A minibinder against a TonB-dependent receptor plug domain-containing protein

A phenylalanine on a loop of the target, enclosed by two helices of the binder, is the landmark of this site. The target is a TonB-dependent receptor plug domain-containing protein from Hymenobacter crusticola, possibly just one domain of it, and the binder has 76 residues. Every structure and outcome here comes from computation, and none from experiment.

Target sequence: MAAAETEGSASLLRVTTVRGRILDEEGKPLIGATVLQKGSFYGVSTDAKGEYSLRVPANQPVTLQYGYGGYTDEEVHVKGGTTANMTLVPRQKEAKVKKHRWFIF

Starting binder: SALEAIRKAIEKIEKHREKNGIGFDSEEFKKDPELRSYHNHLRLLLKQTGMEKIKISPKNFKEDLEKVKKELEKQQ

A model of the two together, with the target as the first chain:
């Protein structure tokens, strides 16, 4: 009798596939990147083309987490069998040089 | 469960290293896409469960696993 009543939601709870590619800033595929549905403990990895496919519950929004070592993690919200392409950027330390460039004596 | 998924992710890292003879050299670790993928998965799981401050290193893997187990017990 809670929200998401089993008969109404579970009987229509089908799985669908979210697909996409994970690329770097130059458009190069990131191989071995991880896509994980938030709240799920199982994820998938991108292949040699940077492509992935992940089965998710149909007819409800999900949050996908994207990770690649040395790169900033990202999250997106998707619903259903959509394409979710992602560009990841490397983690960067803030550059001190730009902070003082515009302050000239 | 979260603990079970985290243990399996760590097992994948261990098995992959044994299968391919990969030591604890961080450069070889970074160049292996499958090993990187397993580590990414583990890291995201730790983030999802609020344990991103716990580092998992190939060098101290067993000790790091015990830290994860203790933290999960605290969150339950």
């Amino acid at each position: 009798m809670a929200a998401a009543e089993t008969e109404g939601s579970a009987s229509l709870l089908r799985v669908t596939t979210v697909r996409g590619r994970i690329l770097d800033e130059e458009g190069k595929p990131l191989i071995g990147a991880t896509v994980l549905q938030k709240g799920s403990f199982y994820g998938v990895s991108t292949d040699a083309k940077g492509e992935y496919s992940l089965r998710v519950p149909a007819n409800q929004p999900v949050t996908l987490q994207y990770g690649y070592g040395g790169y900033t993690d990202e999250e997106v919200h998707v619903k259903g069998g959509t394409t979710a392409n992602m560009t990841l950027v490397p983690r960067q330390k803030e550059a001190k040089v730009k902070k003082h460039r515009w302050f000239i004596f | 469960s979260a603990l079970e998924a985290i243990r399996k992710a760590i097992e994948k890292i261990e098995k992959h290293r044994e299968k391919n003879g990969i030591g604890f050299d961080s450069e070889e670790f970074k160049k292996d896409p499958e090993l990187r993928s397993y580590h990414n998965h583990l890291r995201l799981l730790l983030k999802q469960t609020g344990m991103e401050k716990i580092k998992i290193s190939p060098k101290n893997f067993k000790e790091d696993l015990e830290k994860v187990k203790k933290e999960l017990e605290k969150q339950q």

The landmark is target F41, which meets A2 and A5 from the binder's first helix and L45 from its third. That third helix supplies most of the interface, lying across the target strands that carry T34, L36, Q65 and G67 and reaching the loop residues Y68 and D73. Each variant is built on the best design so far, called the current lead, and compared with it.

Variant 1. With R36G and N40K together, the design is far less likely to bind, by the model. In the lead, binder R36 lies against target Y68 and hydrogen-bonds to it, while binder N40 bonds to the backbone of target G32 and G69 and rests on G67 and Y68. The variant has no reliable placement, so its contacts are unknown. Glycine removes a side chain and tends to loosen a helix, and lysine may be too long to sit so near the target's backbone. Either could be responsible.

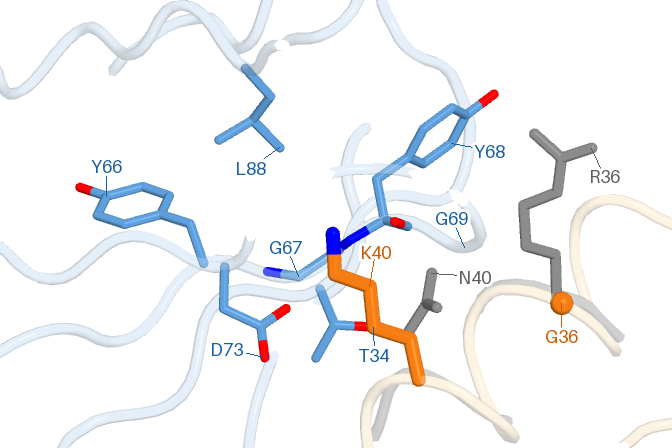
N40K and R36G laid onto the earlier design's pose near target G67, Y68 and G69, with old side chains gray, new ones orange and target residues blue. Only one of the repeated predictions is pictured each time, with dashes for its possible hydrogen bonds; the description keeps to bonds found in a majority of the models.

Variant 2. R36N alone is predicted to be harmless, though no improvement. The asparagine still touches target Y68 and trades the hydrogen bond to that residue for one to the backbone of G69. Nearby, binder L44 loses touch with target G67. Arginine's length and charge appear dispensable here, at least when a shorter polar side chain finds its own partner. The starting design remains the lead.

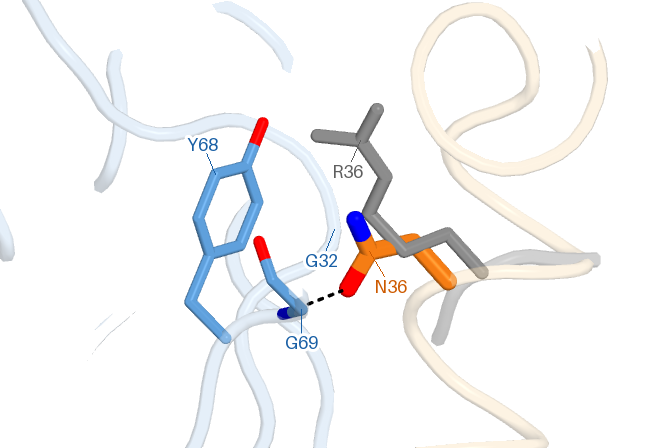
R36N beside target G32, Y68 and G69.

Variant 3. Computed binding goes down when R43T is paired with L45F. Binder R43 forms a salt bridge with target D73, although it also sits near the like-charged R91, and binder L45 fits against target L36 and F41. The model cannot place the variant with confidence. Threonine cannot replace the salt bridge, and a rigid phenyl ring may not fit the leucine's space, but the pair leaves these explanations unseparated.

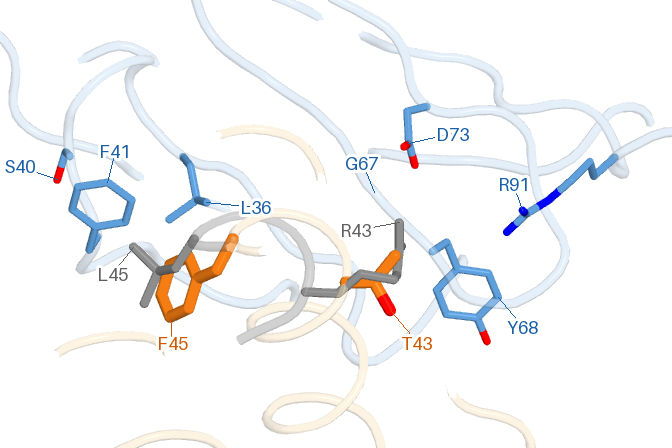
L45F and R43T with target L36, F41, D73 and R91.

Variant 4. S37P and L44G make the modelled interface deteriorate sharply. Binder S37 sits against target G32 and hydrogen-bonds to T34 and S45, and binder L44 covers target T34, L36, Q65 and G67. No dependable binding mode emerges. Proline lacks the amide hydrogen that a helix uses, and glycine leaves the leucine's patch bare, so both changes plausibly undermine the main binding helix.

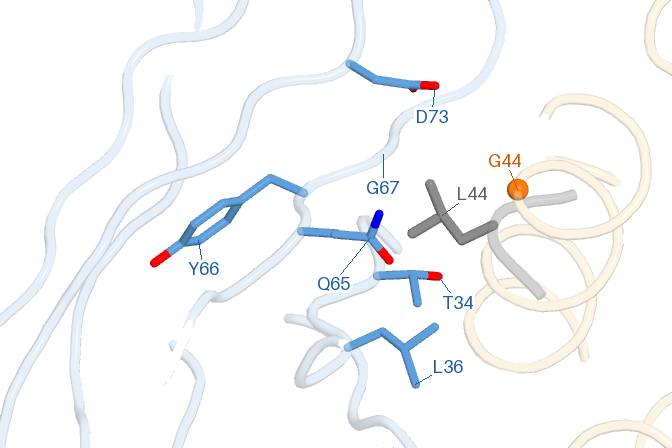
L44G laid onto the earlier design's pose, among target T34, L36, Q65 and G67.

Variant 5. The combination of A5R and L45F is predicted to be harmful. Binder A5 and L45 both present nonpolar surface to target F41, and enlarging them together may crowd its ring, though the variant's position is too uncertain to show this. L45F has now appeared in two weaker predictions, which makes it suspect without isolating it.

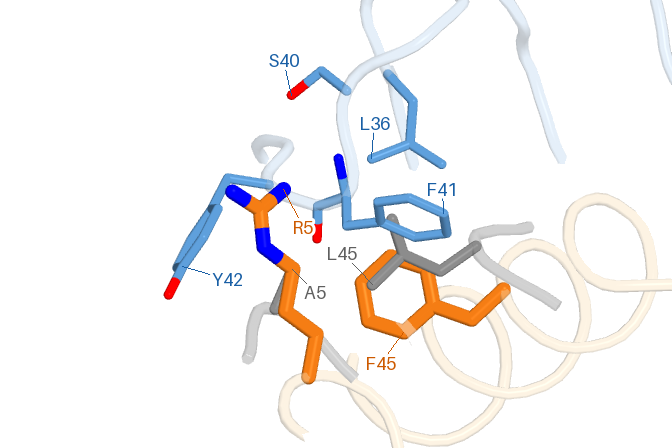
L45F and A5R around target L36, F41 and Y42.

Variant 6. L44I with K47H leaves the design less likely to bind, by the model, and without a well-defined placement. Isoleucine keeps the hydrophobic character of binder L44 but branches closer to the backbone, which could spoil the fit over target T34 and L36. Histidine is shorter than lysine and mostly uncharged, so it is a poor substitute in the salt bridge from binder K47 to target D73. Both may contribute.

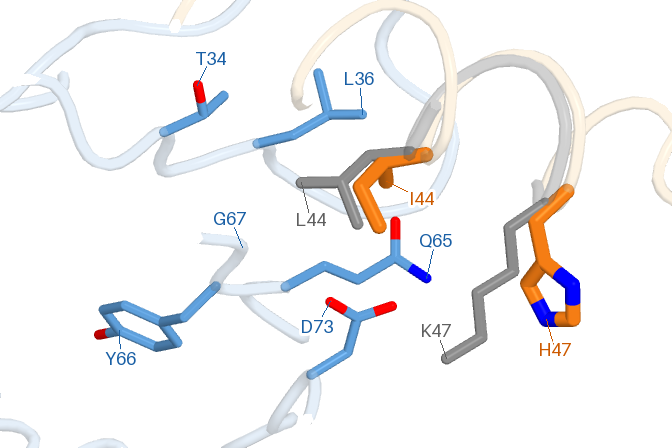
L44I and K47H laid onto the earlier design's pose, with target T34, L36, Q65 and D73.

Variant 7. After A2Y, computed binding holds about level. The tyrosine keeps the alanine's contact with target F41, extends to G39 and hydrogen-bonds to that glycine's backbone. Meanwhile binder Q48 loses its bond to the backbone of target S40. There is evidently room for a large side chain at position 2, but the added contacts bring no net benefit, and the change is not kept.

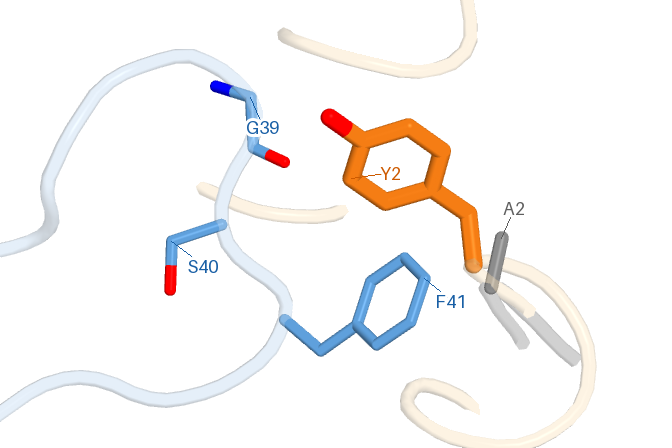
A2Y next to target G39, S40 and F41.

Variant 8. On its own, L44S sends computed binding steeply down, and the binder no longer has a credible pose. Serine is too small and polar to cover what leucine covers: the methyl group of target T34, the side chain of L36 and the neighboring Q65 and G67. This single change identifies binder L44 as a likely anchor, and suggests that L44G could have been enough to account for variant 4.

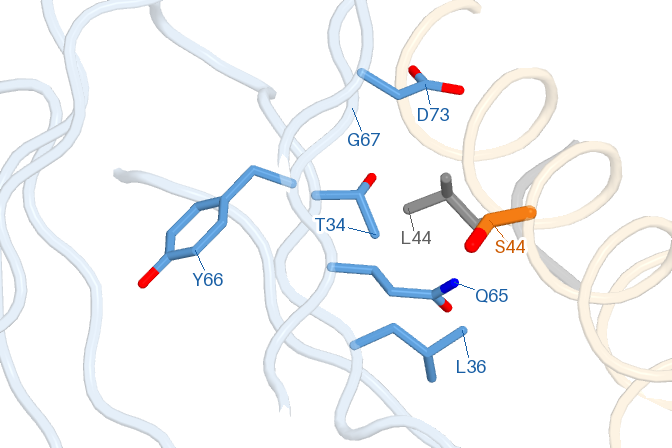
L44S laid onto the earlier design's pose, facing target T34, L36, Q65 and G67.

Variant 9. The modelled interface deteriorates with S1R and Q48I. Binder S1 only grazes target F41, whereas binder Q48 lies against target K38 and hydrogen-bonds to the backbone of G39 and S40. An isoleucine side chain cannot make such bonds, so Q48I is the more obvious suspect. With no trustworthy placement and neither change tested alone, that remains an inference.

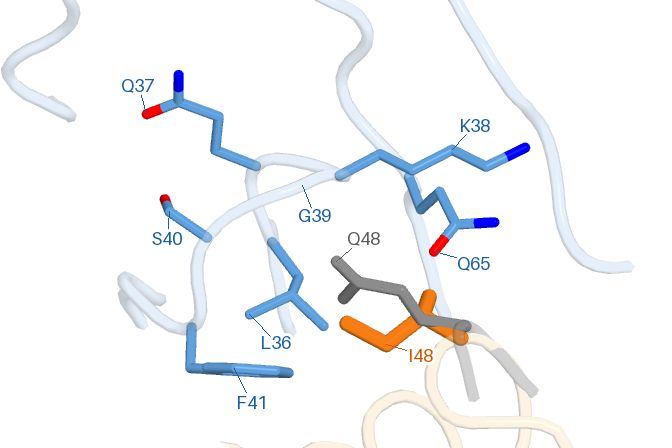
Q48I beside target K38, G39, S40 and F41.

Variant 10. A2I together with N40H is predicted to be harmful, and the model does not settle on a binding mode. Binder position 2 has already accepted tyrosine beside target F41, so suspicion falls more on position 40. A histidine ring may be too bulky where asparagine fits against the backbone of target G32, G67 and G69, though a cost from isoleucine cannot be excluded.

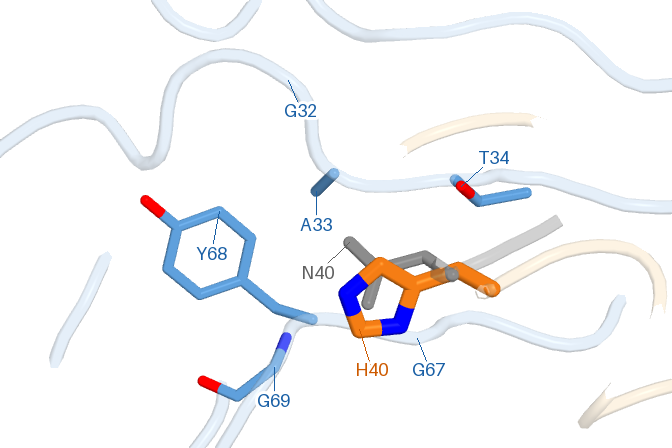
N40H near target G32, T34, G67, Y68 and G69.

Variant 11. When R36N is combined with N40S, the modelled interface improves. Binder N36 again touches target Y68 and bonds to the backbone of G69. Binder S40 gives up the asparagine's bonds to target G32 and G69, makes one to T34 and stays against G67 and Y68. New hydrogen bonds also join the backbones of binder S37 and target G32, and link binder R43 to the backbone of target Y68. Since R36N alone was neutral, the gain probably comes from serine, by itself or in concert with N36. A smaller side chain may let the helix settle closer, which would also fit the results with lysine and histidine. Both changes enter the current lead.

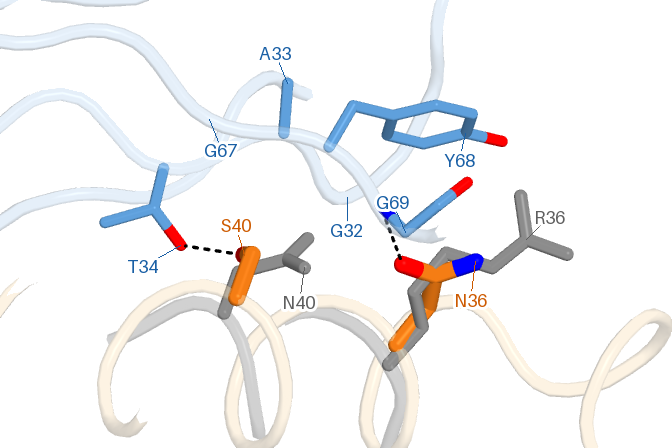
N40S and R36N with target G32, T34, G67, Y68 and G69.

Variant 12. A2K leaves the design about as likely to bind, by the model. The lysine touches target F41 as alanine does, and binder L44 picks up a contact with target Y66. As with tyrosine, position 2 behaves like a tolerant edge of the interface. The lead keeps its alanine.

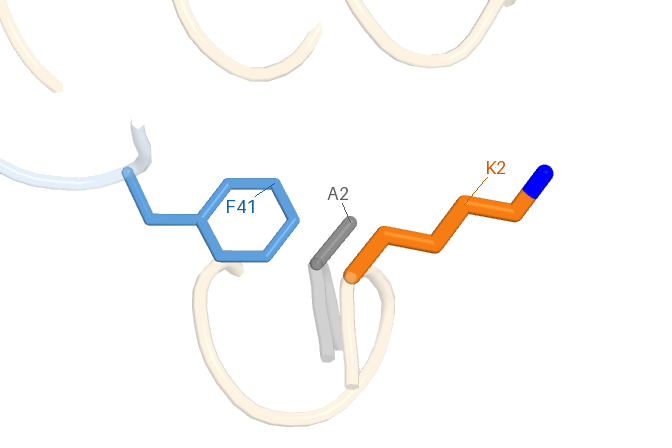
A2K alongside target F41.

Variant 13. Computed binding goes down with L44I as the only change. In the current lead, binder L44 touches target T34, L36, Q65 and D73. Isoleucine retains L36 and Q65 but loses T34 and D73. The two side chains have the same atoms in a different arrangement, so shape seems to matter here as well as hydrophobicity.

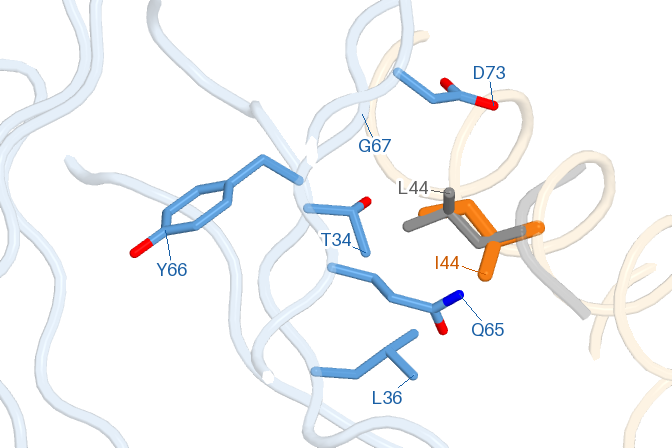
L44I among target T34, L36, Q65 and D73.

Variant 14. L44M is also predicted to be harmful. Methionine maintains contact with target T34, L36 and Q65, and exchanges D73 for Y66. So similar a set of contacts does not readily explain the decline. The flexible, unbranched chain may fill the space less snugly than leucine, which stays in the lead.

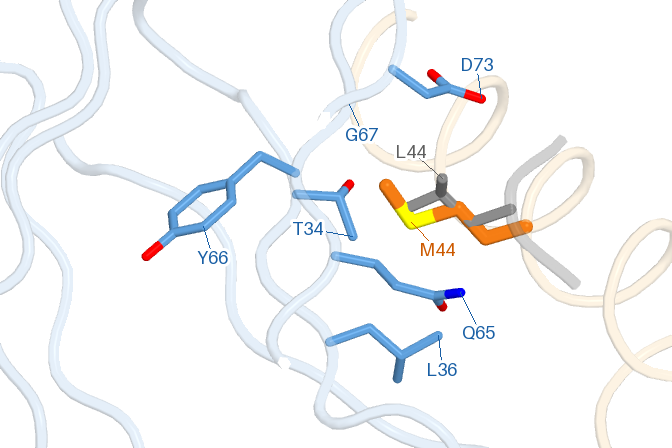
L44M with target T34, L36, Q65, Y66 and D73.

Variant 15. F29W and S37N together make the design more likely to bind, by the model. Binder N37 preserves the backbone-mediated bonds to target G32 and T34. It rests against target S45, to which serine was hydrogen-bonded, and adds a bond to T34. Position 29, in the binder's second helix, has no consistent target contact with either ring. The visible difference is thus at position 37, but an indirect effect of tryptophan is possible and neither change is tested alone. Both are carried forward.

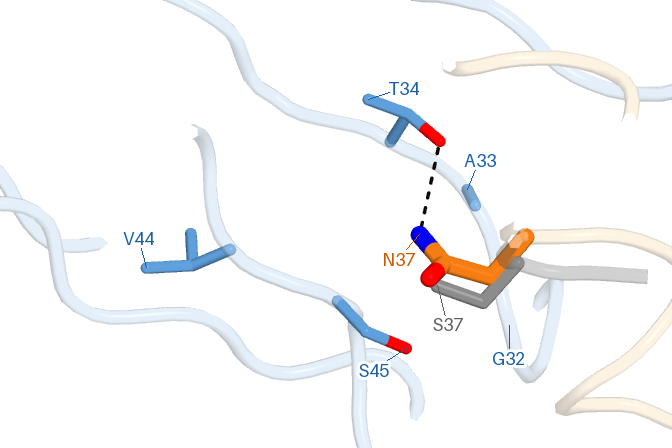
S37N beside target G32, T34 and S45.

Variant 16. With T49P, computed binding goes up by a wide margin. Neither threonine nor proline makes lasting contact with the target from this binder loop just past the third helix. The differences appear elsewhere: binder W29 now meets target F105, binder R43 bonds to the backbone of F105, and binder Q48 loses its bond to the backbone of target S40. Proline may stiffen the loop in a shape that helps the binder receive the target's C-terminal tail, but the contacts do not establish a mechanism. The change is kept.

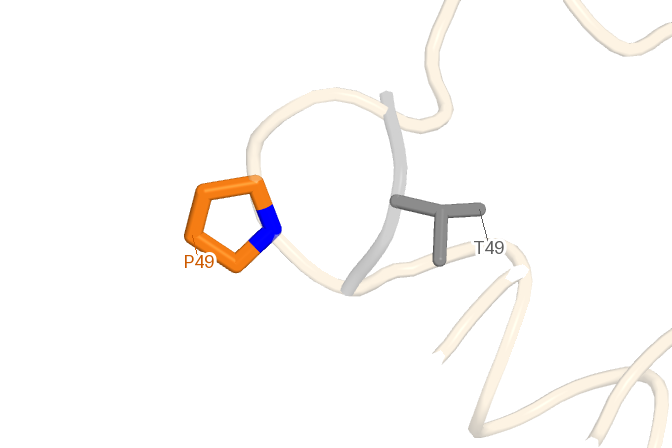
T49P, with the old binder laid onto the new pose and no target residue close enough to be drawn.

Variant 16 is the best design overall, carrying F29W, R36N, S37N, N40S and T49P. Its interface is confidently modelled, and it is predicted to be far more likely to bind than the starting design.

Final binder: SALEAIRKAIEKIEKHREKNGIGFDSEEWKKDPELNNYHSHLRLLLKQPGMEKIKISPKNFKEDLEKVKKELEKQQ

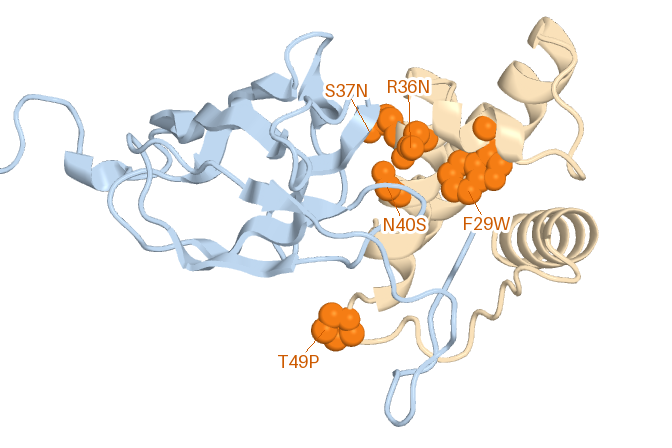
The whole final complex, with the target pale blue, the binder pale orange and the side chains that differ from the start as orange spheres.

For this target, the predictions favor a helix anchored by leucine at binder position 44, over target T34, L36 and Q65. Serine is very costly there, and even isoleucine and methionine fall short. Along the target's glycine-rich surface near G32, G67 and G69, they favor compact polar side chains: serine at binder position 40, with asparagine at 36 and 37. Larger residues at 40, and glycine or proline on this face of the helix, appear only in weaker predictions, though always alongside another change.

Paired changes also argue, less firmly, for keeping binder R43 and K47 opposite target D73, binder Q48 beside the backbone of target G39, and binder A5 and L45 against target F41. Binder position 2 accepts tyrosine or lysine without predicted gain. Finally, the predictions strongly favor proline at binder position 49, away from the contact surface. In that design, target F105 lies among binder W29, H39, L42, R43, I56 and F61, a largely aromatic and hydrophobic surface that looks worth preserving.